The target is the USP domain of ubiquitin carboxyl-terminal hydrolase 20 from Arabidopsis thaliana.

Target sequence: AGLWNLGNSCFLNSVFQCFTHTVPLIESLLSFRYEVPCHCGNEFFCVIRAIRYHIEAALRPERCPIAPYFFFDNLNYFSPDFQRYQQEDAHEFLQAFLEKLEICGSDRTSFRGDITSQDVFSGRLISGLRCCNCDYVSETYEKSVGLSLEIEDVDTLGSALESFTRVEKLDEQLTCDNCNEKVSKEKQLLLDKLPLVATFHLKRFKNNGLYMEKIYKHVKIPLEIDLQPYMRNIQENEVSTKYHLYALVEHFGYSVAYGHYSSYVRSAPKIWHHFDDSKVTRIDEDMVLSQDSYILFYARE

Starting minibinder: GLSMAEIGLEIREELMDELANAPPTSNVQYQKDFTQEFIDKLRANPDTPDEQIKGIVIQLKGKVKRVLEQ

Predicted starting complex, target first:
């Protein structure tokens, strides 16, 4: 169903349409027992109960648009910077929402402790620093919820991912813990653990010292992508590294404040819909691929 | 840069004409409807800043080009 715009709330609507078509998220949230105590400490707003209620409404056969007042009236729960009637960055909202889901569900004393909604989108990166003098490599693991990809110098999602995982020589010399010399170091980020749903945020808004500027260029996106080339280890397990596109968020316009978000979502095999707040229209798959995506949602096969 | 009148003419005369002369596929029709919606929005909001209109035109030009190349 479509979602009413309650006052510059298209950033919320576009993200929610992606959530209500994310199968592992829906399955996780609908398995959560409502009698389980909310351990987030908020008597008036529980993000898990609110999203469960929303999903149940969205799954009804009714065709009337839904008004997500519970979320709109509680935007400040997700961030002190979020207020009603102000357009926000859909990526910032996505990240804040998933963070609050994790916090709300983090008490492992709950019944049916298989609520893994936060694990749907979470993966892990490995950051390596190699000393150019002694070849010692220090490694750090980093939890990640999606990837934020630079797109200024690339034209495809694959090239953006290659650039993200490329070996990069640091400008600054640092002291090596192994050889104790002030040396040049090389950094590389690689994927270590893949999420059930990979999100890719195309970094279109950059600071030019005075304003946020938008990068308008089209980035070619595939219906299917294999993440194996970007991983630290060759995948030897039965876990797939192949992903298929099922949703995307587009930003149309000049800036976060003076633009519009909408989403394109696969409702069934080869059947796509454009969700523009309350307006829902069917769109051909090849037309979806020609859109100017901002956030991409790929499900593991 | 470009005035509001010049930008409106560019959208209407260049983009809509190119779409009208293309084979009438469902994708071409989708893009015609999308582009017309923003022409209507610009007409309804004559005080839209020129910088915002330039961004819209950039995206519309790209979308039309990609549809016509299909």
């Amino acid at each position: 169903a479509g979602l009413w715009n309650l006052g510059n709330s298209c950033f919320l609507n576009s993200v929610f349409q992606c959530f209500t078509h994310t199968v592992p998220l829906i399955e996780s949230l609908l398995s959560f027992r409502y009698e389980v105590p909310c351990h987030c400490g908020n008597e008036f707003f529980c993000v898990i109960r609110a999203i469960r209620y929303h999903i149940e409404a969205a799954l009804r056969p009714e065709r009337c648009p839904i008004a997500p007042y519970f979320f709109f009236d509680n935007l400040n729960y997700f961030s002190p910077d979020f207020q009603r009637y102000q357009q926000e960055d859909a990526h910032e909202f996505l990240q804040a929402f998933l963070e609050k889901l994790e916090i709300c569900g983090s008490d492992r004393t709950s019944f049916r402790g298989d609520i893994t909604s936060q694990d749907v989108f979470s993966g892990r990166l490995i950051s390596g620093l190699r000393c150019c003098n002694c070849d010692y490599v220090s490694e750090t693991y980093e939890k990640s919820v999606g990837l934020s990809l630079e797109i200024e110098d690339v034209d495809t999602l694959g090239s953006a991912l290659e650039s993200f995982t490329r070996v990069e020589k640091l400008d600054e010399q640092l002291t090596c813990d192994n050889c104790n010399e002030k040396v040049s170091k090389e950094k590389q980020l690689l994927l270590d653990k893949l999420p059930l749903v990979a999100t890719f945020h195309l970094k279109r808004f950059k600071n030019n010292g005075l304003y946020m500027e938008k990068i308008y260029k089209h980035v070619k996106i595939p219906l299917e992508i294999d993440l194996q080339p970007y991983m630290r280890n060759i995948q030897e397990n039965e876990v797939s590294t192949k992903y298929h596109l099922y949703a995307l968020v587009e930003h149309f316009g000049y800036s976060v404040a003076y633009g519009h978000y909408s989403s394109y979502v696969r409702s069934a095999p080869k059947i796509w819909h454009h969700f523009d707040d309350s307006k829902v229209t069917r769109i051909d798959e090849d037309m979806v691929l020609s859109q100017d995506s901002y956030i991409l949602f790929y499900a593991r096969e | 840069g470009l005035s509001m009148a010049e930008i409106g003419l560019e959208i209407r005369e260049e983009l809509m004409d190119e779409l009208a002369n293309a084979p009438p596929t469902s994708n071409v029709q989708y893009q015609k409807d999308f582009t017309q919606e923003f022409i209507d929005k610009l007409r309804a909001n004559p005080d839209t800043p020129d910088e915002q209109i330039k961004g819209i035109v950039i995206q519309l030009k790209g979308k039309v080009k990609r549809v016509l190349e299909q």

All structures and binding outcomes here are computed predictions, not measurements.

Problem: Do F34->V, E37->K and K63->F in the starting binder, our first parent, bring a predicted gain, loss or no change?

Solution: A large loss, with no reliable binding pose. The parent's K63 forms salt bridges with the target's E250 and D292, which phenylalanine cannot do. Valine also removes a ring that rests against target F252.

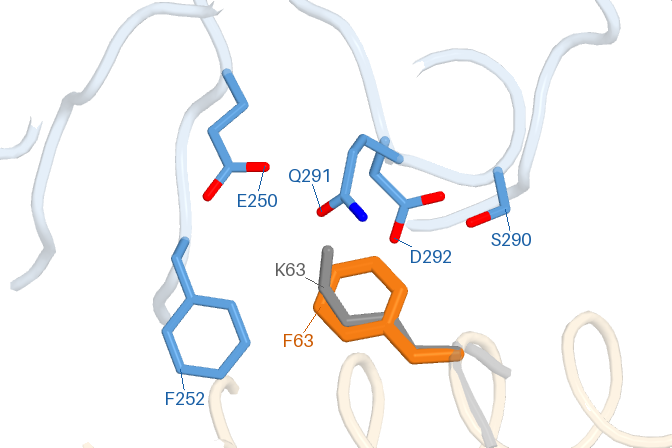
K63->F near target E250, F252 and D292, with the old side chain gray, the new one orange and target residues blue. Dashes in these pictures mark polar contacts in a single prediction; the text goes by what most predictions agree on, which may be fewer bonds.

Problem: With E51->K, Q52->Y and R66->E, would the binder be expected to hold the target more firmly?

Solution: No, far less firmly, and its placement becomes uncertain. Binder R66 pairs with target D292, so reversing its charge plausibly turns attraction into repulsion. The other substitutions alter residues lying against target Y254.

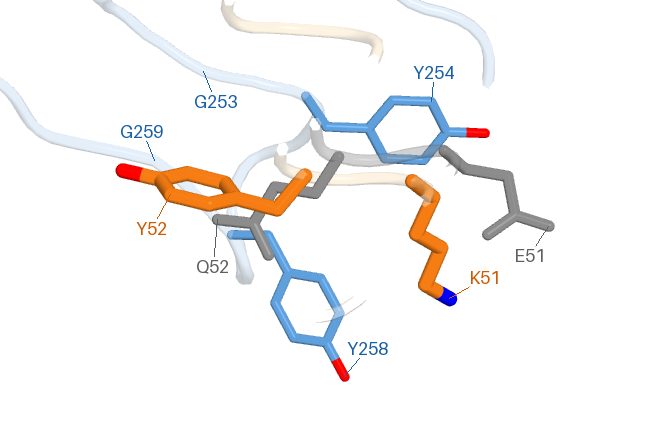
Q52->Y and E51->K beside target Y254 and Y258.

Problem: If the parent acquires Q31->M, F38->E, Q52->N and G55->A, which way does predicted binding move?

Solution: Sharply upward, and this design becomes the parent. In binder helix 3, G55 only grazes target Y216, whereas alanine's methyl group nestles against Y216, G253 and Y254. Alanine also generally stabilizes helices. Binder N52 hydrogen-bonds to the backbone of target Y254 instead of Y258, and binder P49 now meets Y258.

Binder M31 and E38 retain contact with target M287 and F252, respectively, while binder Q70 loses its bond to target D286. A closer fit around the tyrosines may explain the gain, though no substitution is tested alone.

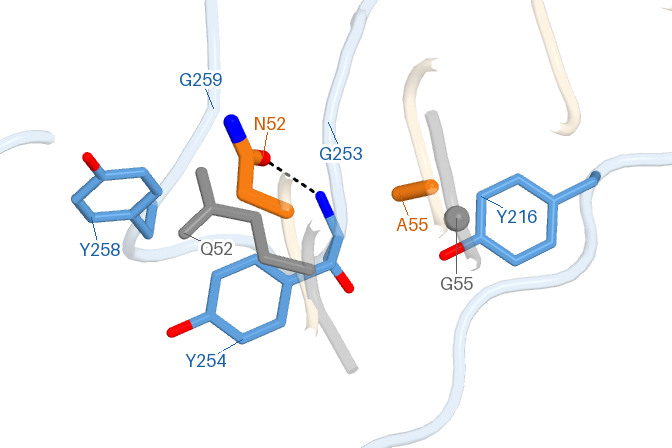
Q52->N and G55->A among target Y216, G253, Y254 and Y258.

Problem: Are Y30->M, E37->Q, K41->I and I56->F positive, negative or null for predicted affinity?

Solution: Strongly negative. Methionine keeps binder Y30's contacts with target I283 and M287 but lacks its hydrogen bond to H274. Binder E37's salt bridge with target K279 becomes a hydrogen bond, and binder Q59 loses its bond to target D292. The larger F56 reaches target G253, apparently without making up the difference.

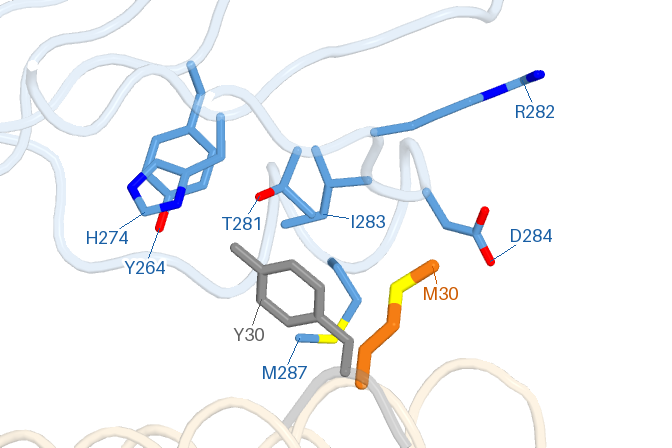
Y30->M beside target H274, I283 and M287.

Problem: Is a gain, a loss or no change predicted from S26->N, F34->W, E37->L and A55->I?

Solution: A large loss. Binder positions 26 and 37 give up polar links to target D284 and K279. W34 and I55 keep their predecessors' partners, but binder Q59 loses contacts with target K214, Y216 and H251, perhaps because the added bulk displaces it. New bonds from binder Q70 do not rescue the design.

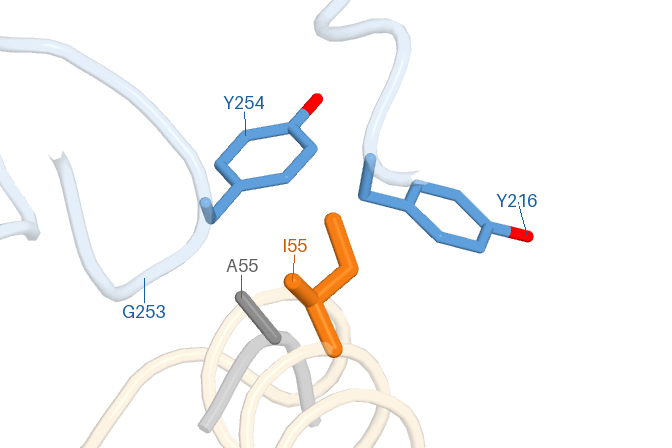
A55->I beside target Y216, G253 and Y254.

Problem: Would Y30->F, K41->Q and R66->L give the binder a firmer predicted hold?

Solution: No, a much weaker one. Binder F30 and L66 keep the nonpolar contacts, but the hydrogen bonds to target H274 and the S290 backbone disappear, along with the salt bridge to D292. This suggests that filling the space is insufficient without the polar groups.

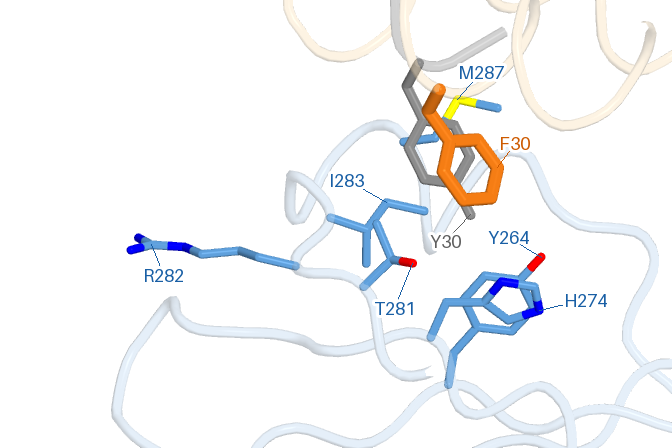
Y30->F with target H274, I283 and M287.

Problem: Suppose the parent takes on F34->M, E38->R and R66->K. Where does modelled binding go?

Solution: Steeply downward. Binder R38 gains a salt bridge with target D276, but M34 loses the contact with target F252. K66 preserves the positive charge yet bonds to neither target D292 nor the S290 backbone, so arginine's reach and branched tip may matter.

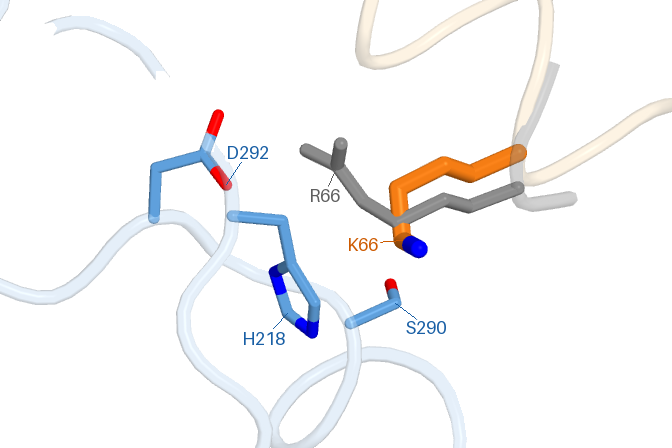
R66->K near target H218, S290 and D292.

Problem: How do E37->K, L60->T and V67->S rate for predicted affinity: positive, negative or null?

Solution: Very negative. Binder K37 cannot keep the salt bridge with target K279, and the shorter T60 hardly reaches target F252. Binder S67 still meets target M287, but offers a polar group to a greasy side chain. Poorer hydrophobic burial probably contributes.

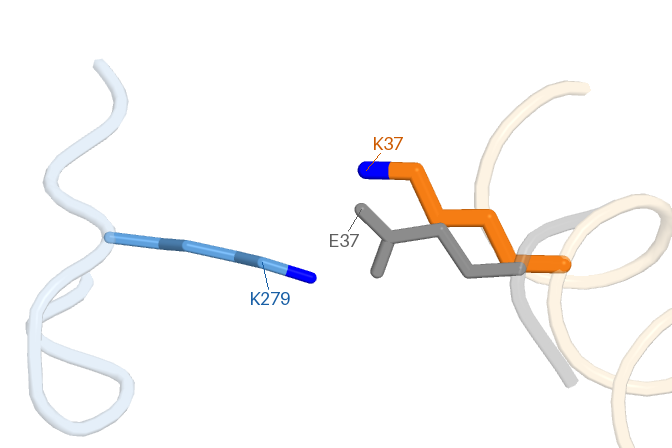
E37->K and target K279.

Problem: Should we expect a gain, a loss or no change from E38->W, E51->F and I58->W?

Solution: A predicted loss. The aromatic rings keep the old partners, while binder W38 adds target H260 and binder F51 adds target Y258. Binder K41 also gains a salt bridge with target D276, though binder R66 no longer leans against target S290. These contacts do not readily explain the decline.

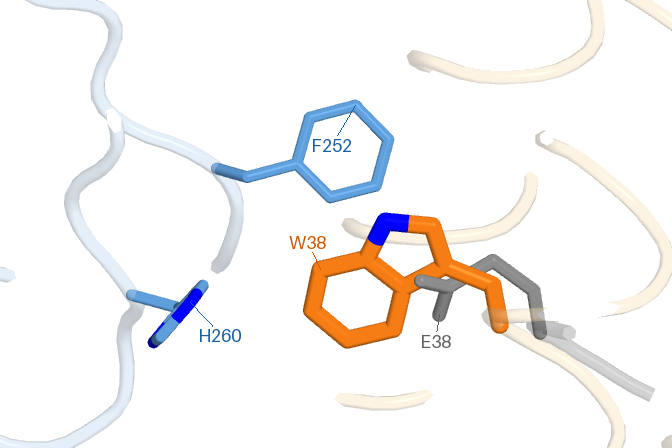
E38->W beside target F252 and H260.

Problem: Carrying R12->F, T35->I and R43->K, would the binder be predicted to grip more firmly?

Solution: Yes, more firmly, and this design becomes the parent. None of these positions, in binder helices 1 and 2, touches the target consistently before or after, so contacts offer no explanation. An effect on the binder's own fold is possible.

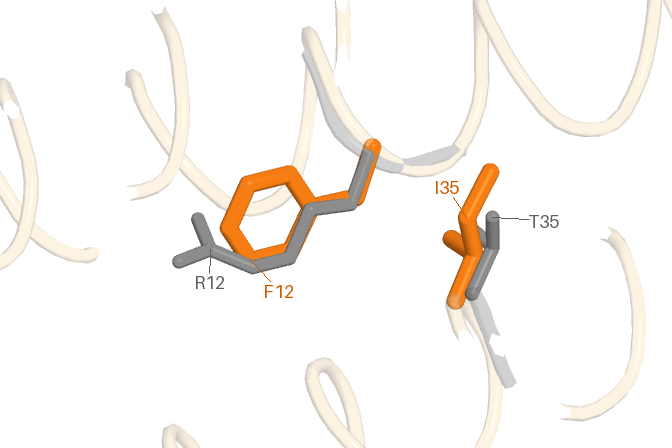
R12->F and T35->I, with no target residue near enough to draw.

Problem: Which way does predicted binding shift if the parent receives N27->A, F34->R, E37->K and N52->E?

Solution: Far downward. Binder R34 trades contact with target F252 for a salt bridge to E250 and a hydrogen bond to Y264. Binder positions 27, 30 and 37 lose their polar links to target D286, H274 and K279, respectively. E52 keeps asparagine's contacts, hinting that the trouble lies elsewhere.

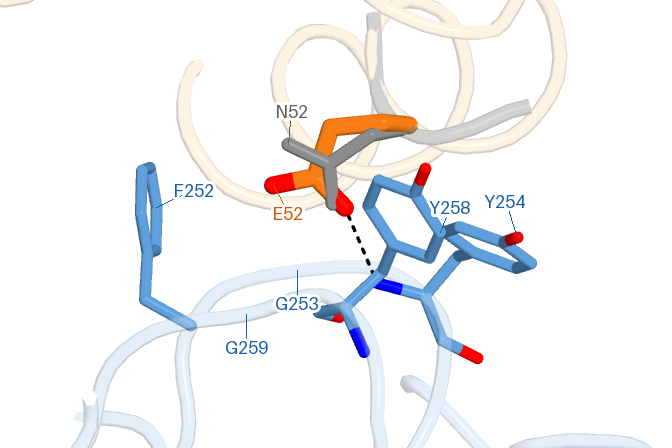
N52->E near target Y254 and Y258.

Problem: Is the computed effect of N27->L, E37->F and R66->Y on affinity positive, negative or null?

Solution: Heavily negative, and no dependable complex emerges. In the parent, these residues make a hydrogen bond to target D286 and salt bridges with K279 and D292. Their greasier, uncharged replacements probably suit those charged partners poorly.

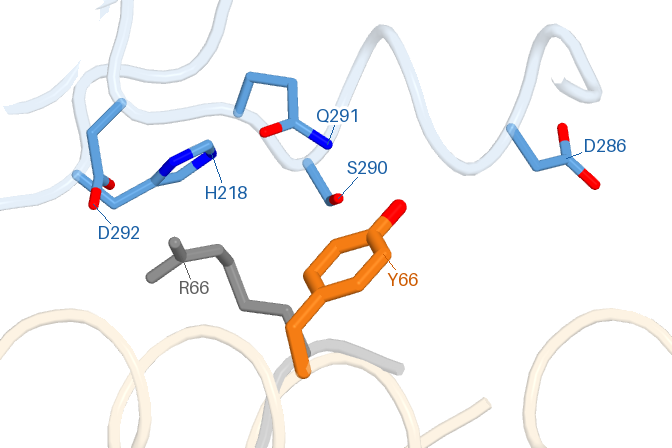
R66->Y among target H218, S290 and D292.

Problem: What is the prediction for S26->P, E37->K and E51->P: gain, loss or no change?

Solution: A loss. Binder P26 lacks serine's hydrogen bond to target D284, and binder K37 again gives up target K279. Binder P51 still lies against target Y254. The missing polar links may account for the decline, though prolines can also disturb helices.

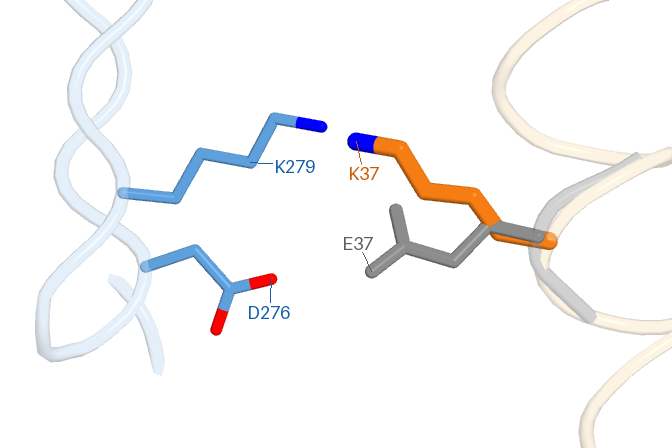
E37->K with target D276 and K279.

Problem: Would the modelled hold be tighter with Y30->L, K63->E and R66->K?

Solution: No, far looser, with no trustworthy pose to inspect. In the parent's arrangement, binder E63 would face the target's acidic E250 and D292, making repulsion a likely contributor. Y30's hydroxyl and R66's branched tip are gone from the binder too.

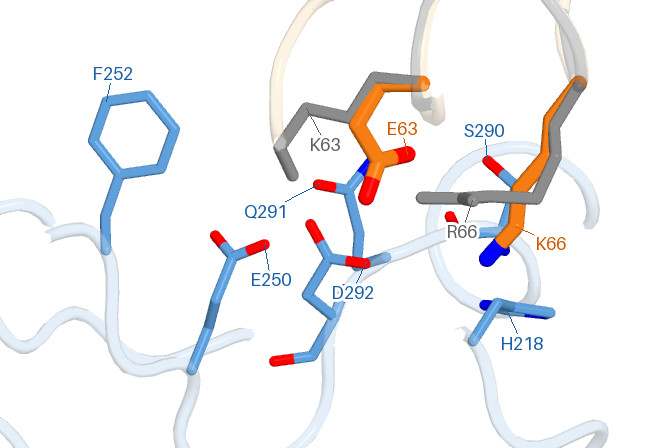
K63->E and R66->K laid onto the parent's pose, near target H218, E250 and D292.

Problem: If M31->Y, E51->F, N52->S and R66->L enter the parent, where is binding expected to head?

Solution: A long way down. Binder L66 retains only contact with target H218, S52 merely brushes target Y254 and Y258, and binder Q59 loses bonds to target H251 and D292. These losses seem to outweigh additions such as binder Y31's hydrogen bond to target Q291.

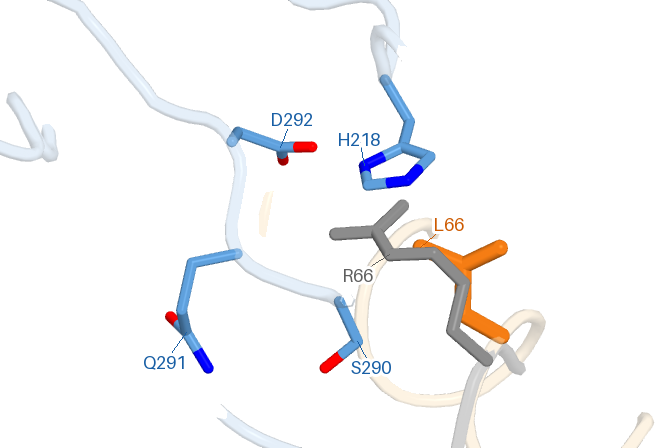
R66->L beside target H218, S290 and D292.

Problem: For predicted affinity, do F34->I, L60->W, K63->E and R66->M count as positive, negative or null?

Solution: Strongly negative, and the binder cannot be placed with any certainty. The design removes the positive charges facing target E250 and D292 and reshapes the side chains around target F252. Either change could be responsible.

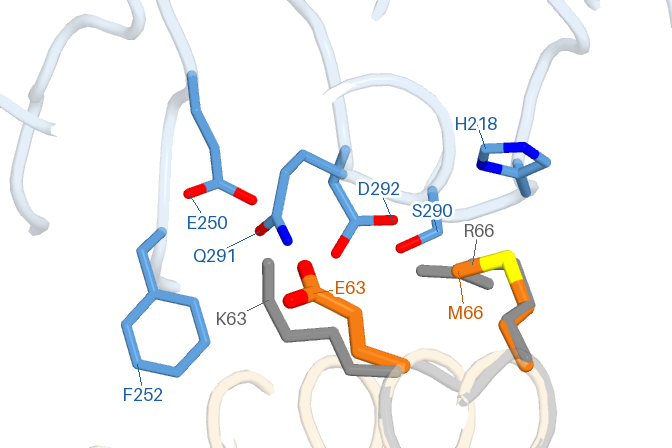
R66->M and K63->E laid onto the parent's pose, with target E250, F252 and D292.

The best design overall is the tenth, predicted to bind far better than the start. It carries Q31->M, F38->E, Q52->N and G55->A together with R12->F, T35->I and R43->K.

Final sequence: GLSMAEIGLEIFEELMDELANAPPTSNVQYMKDFIQEEIDKLKANPDTPDENIKAIVIQLKGKVKRVLEQ

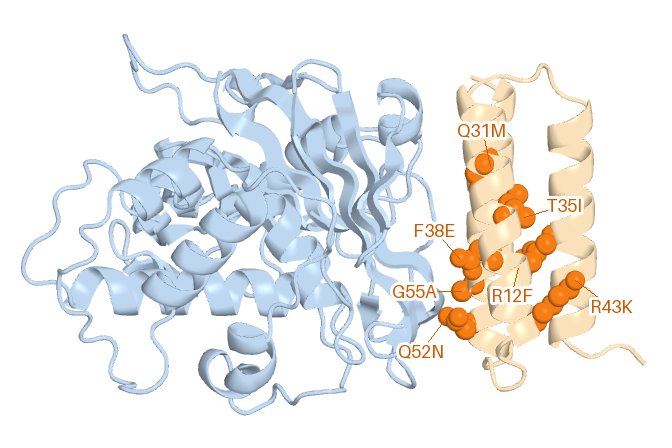
The whole final complex, with the target pale blue, the binder pale orange and side chains that differ from the start as orange spheres.

What does this target want? Substitutions always come in groups here, so each position's role is an inference. The predictions favor a hydrophobic center, with binder F34, I56 and L60 around target F252, and binder Y30, M31 and V67 against target M287. Beside target Y216, Y254 and Y258, they favor a compact pairing of alanine at binder position 55 and asparagine at 52.

Around that center, they favor precise polar partners. Binder K63 and R66 supply positive charge to the acidic patch of target E250 and D292, binder Y30 offers its hydroxyl to target H274, and binder Q59 bonds to target K214, D292 and nearby backbone. Binder S26, N27 and E37 pair with target D284, D286 and K279, respectively.

The predictions argue against removing or reversing those charges, swapping R66 even for lysine, replacing Y30 or F34, and adding bulky side chains simply to touch more of the target.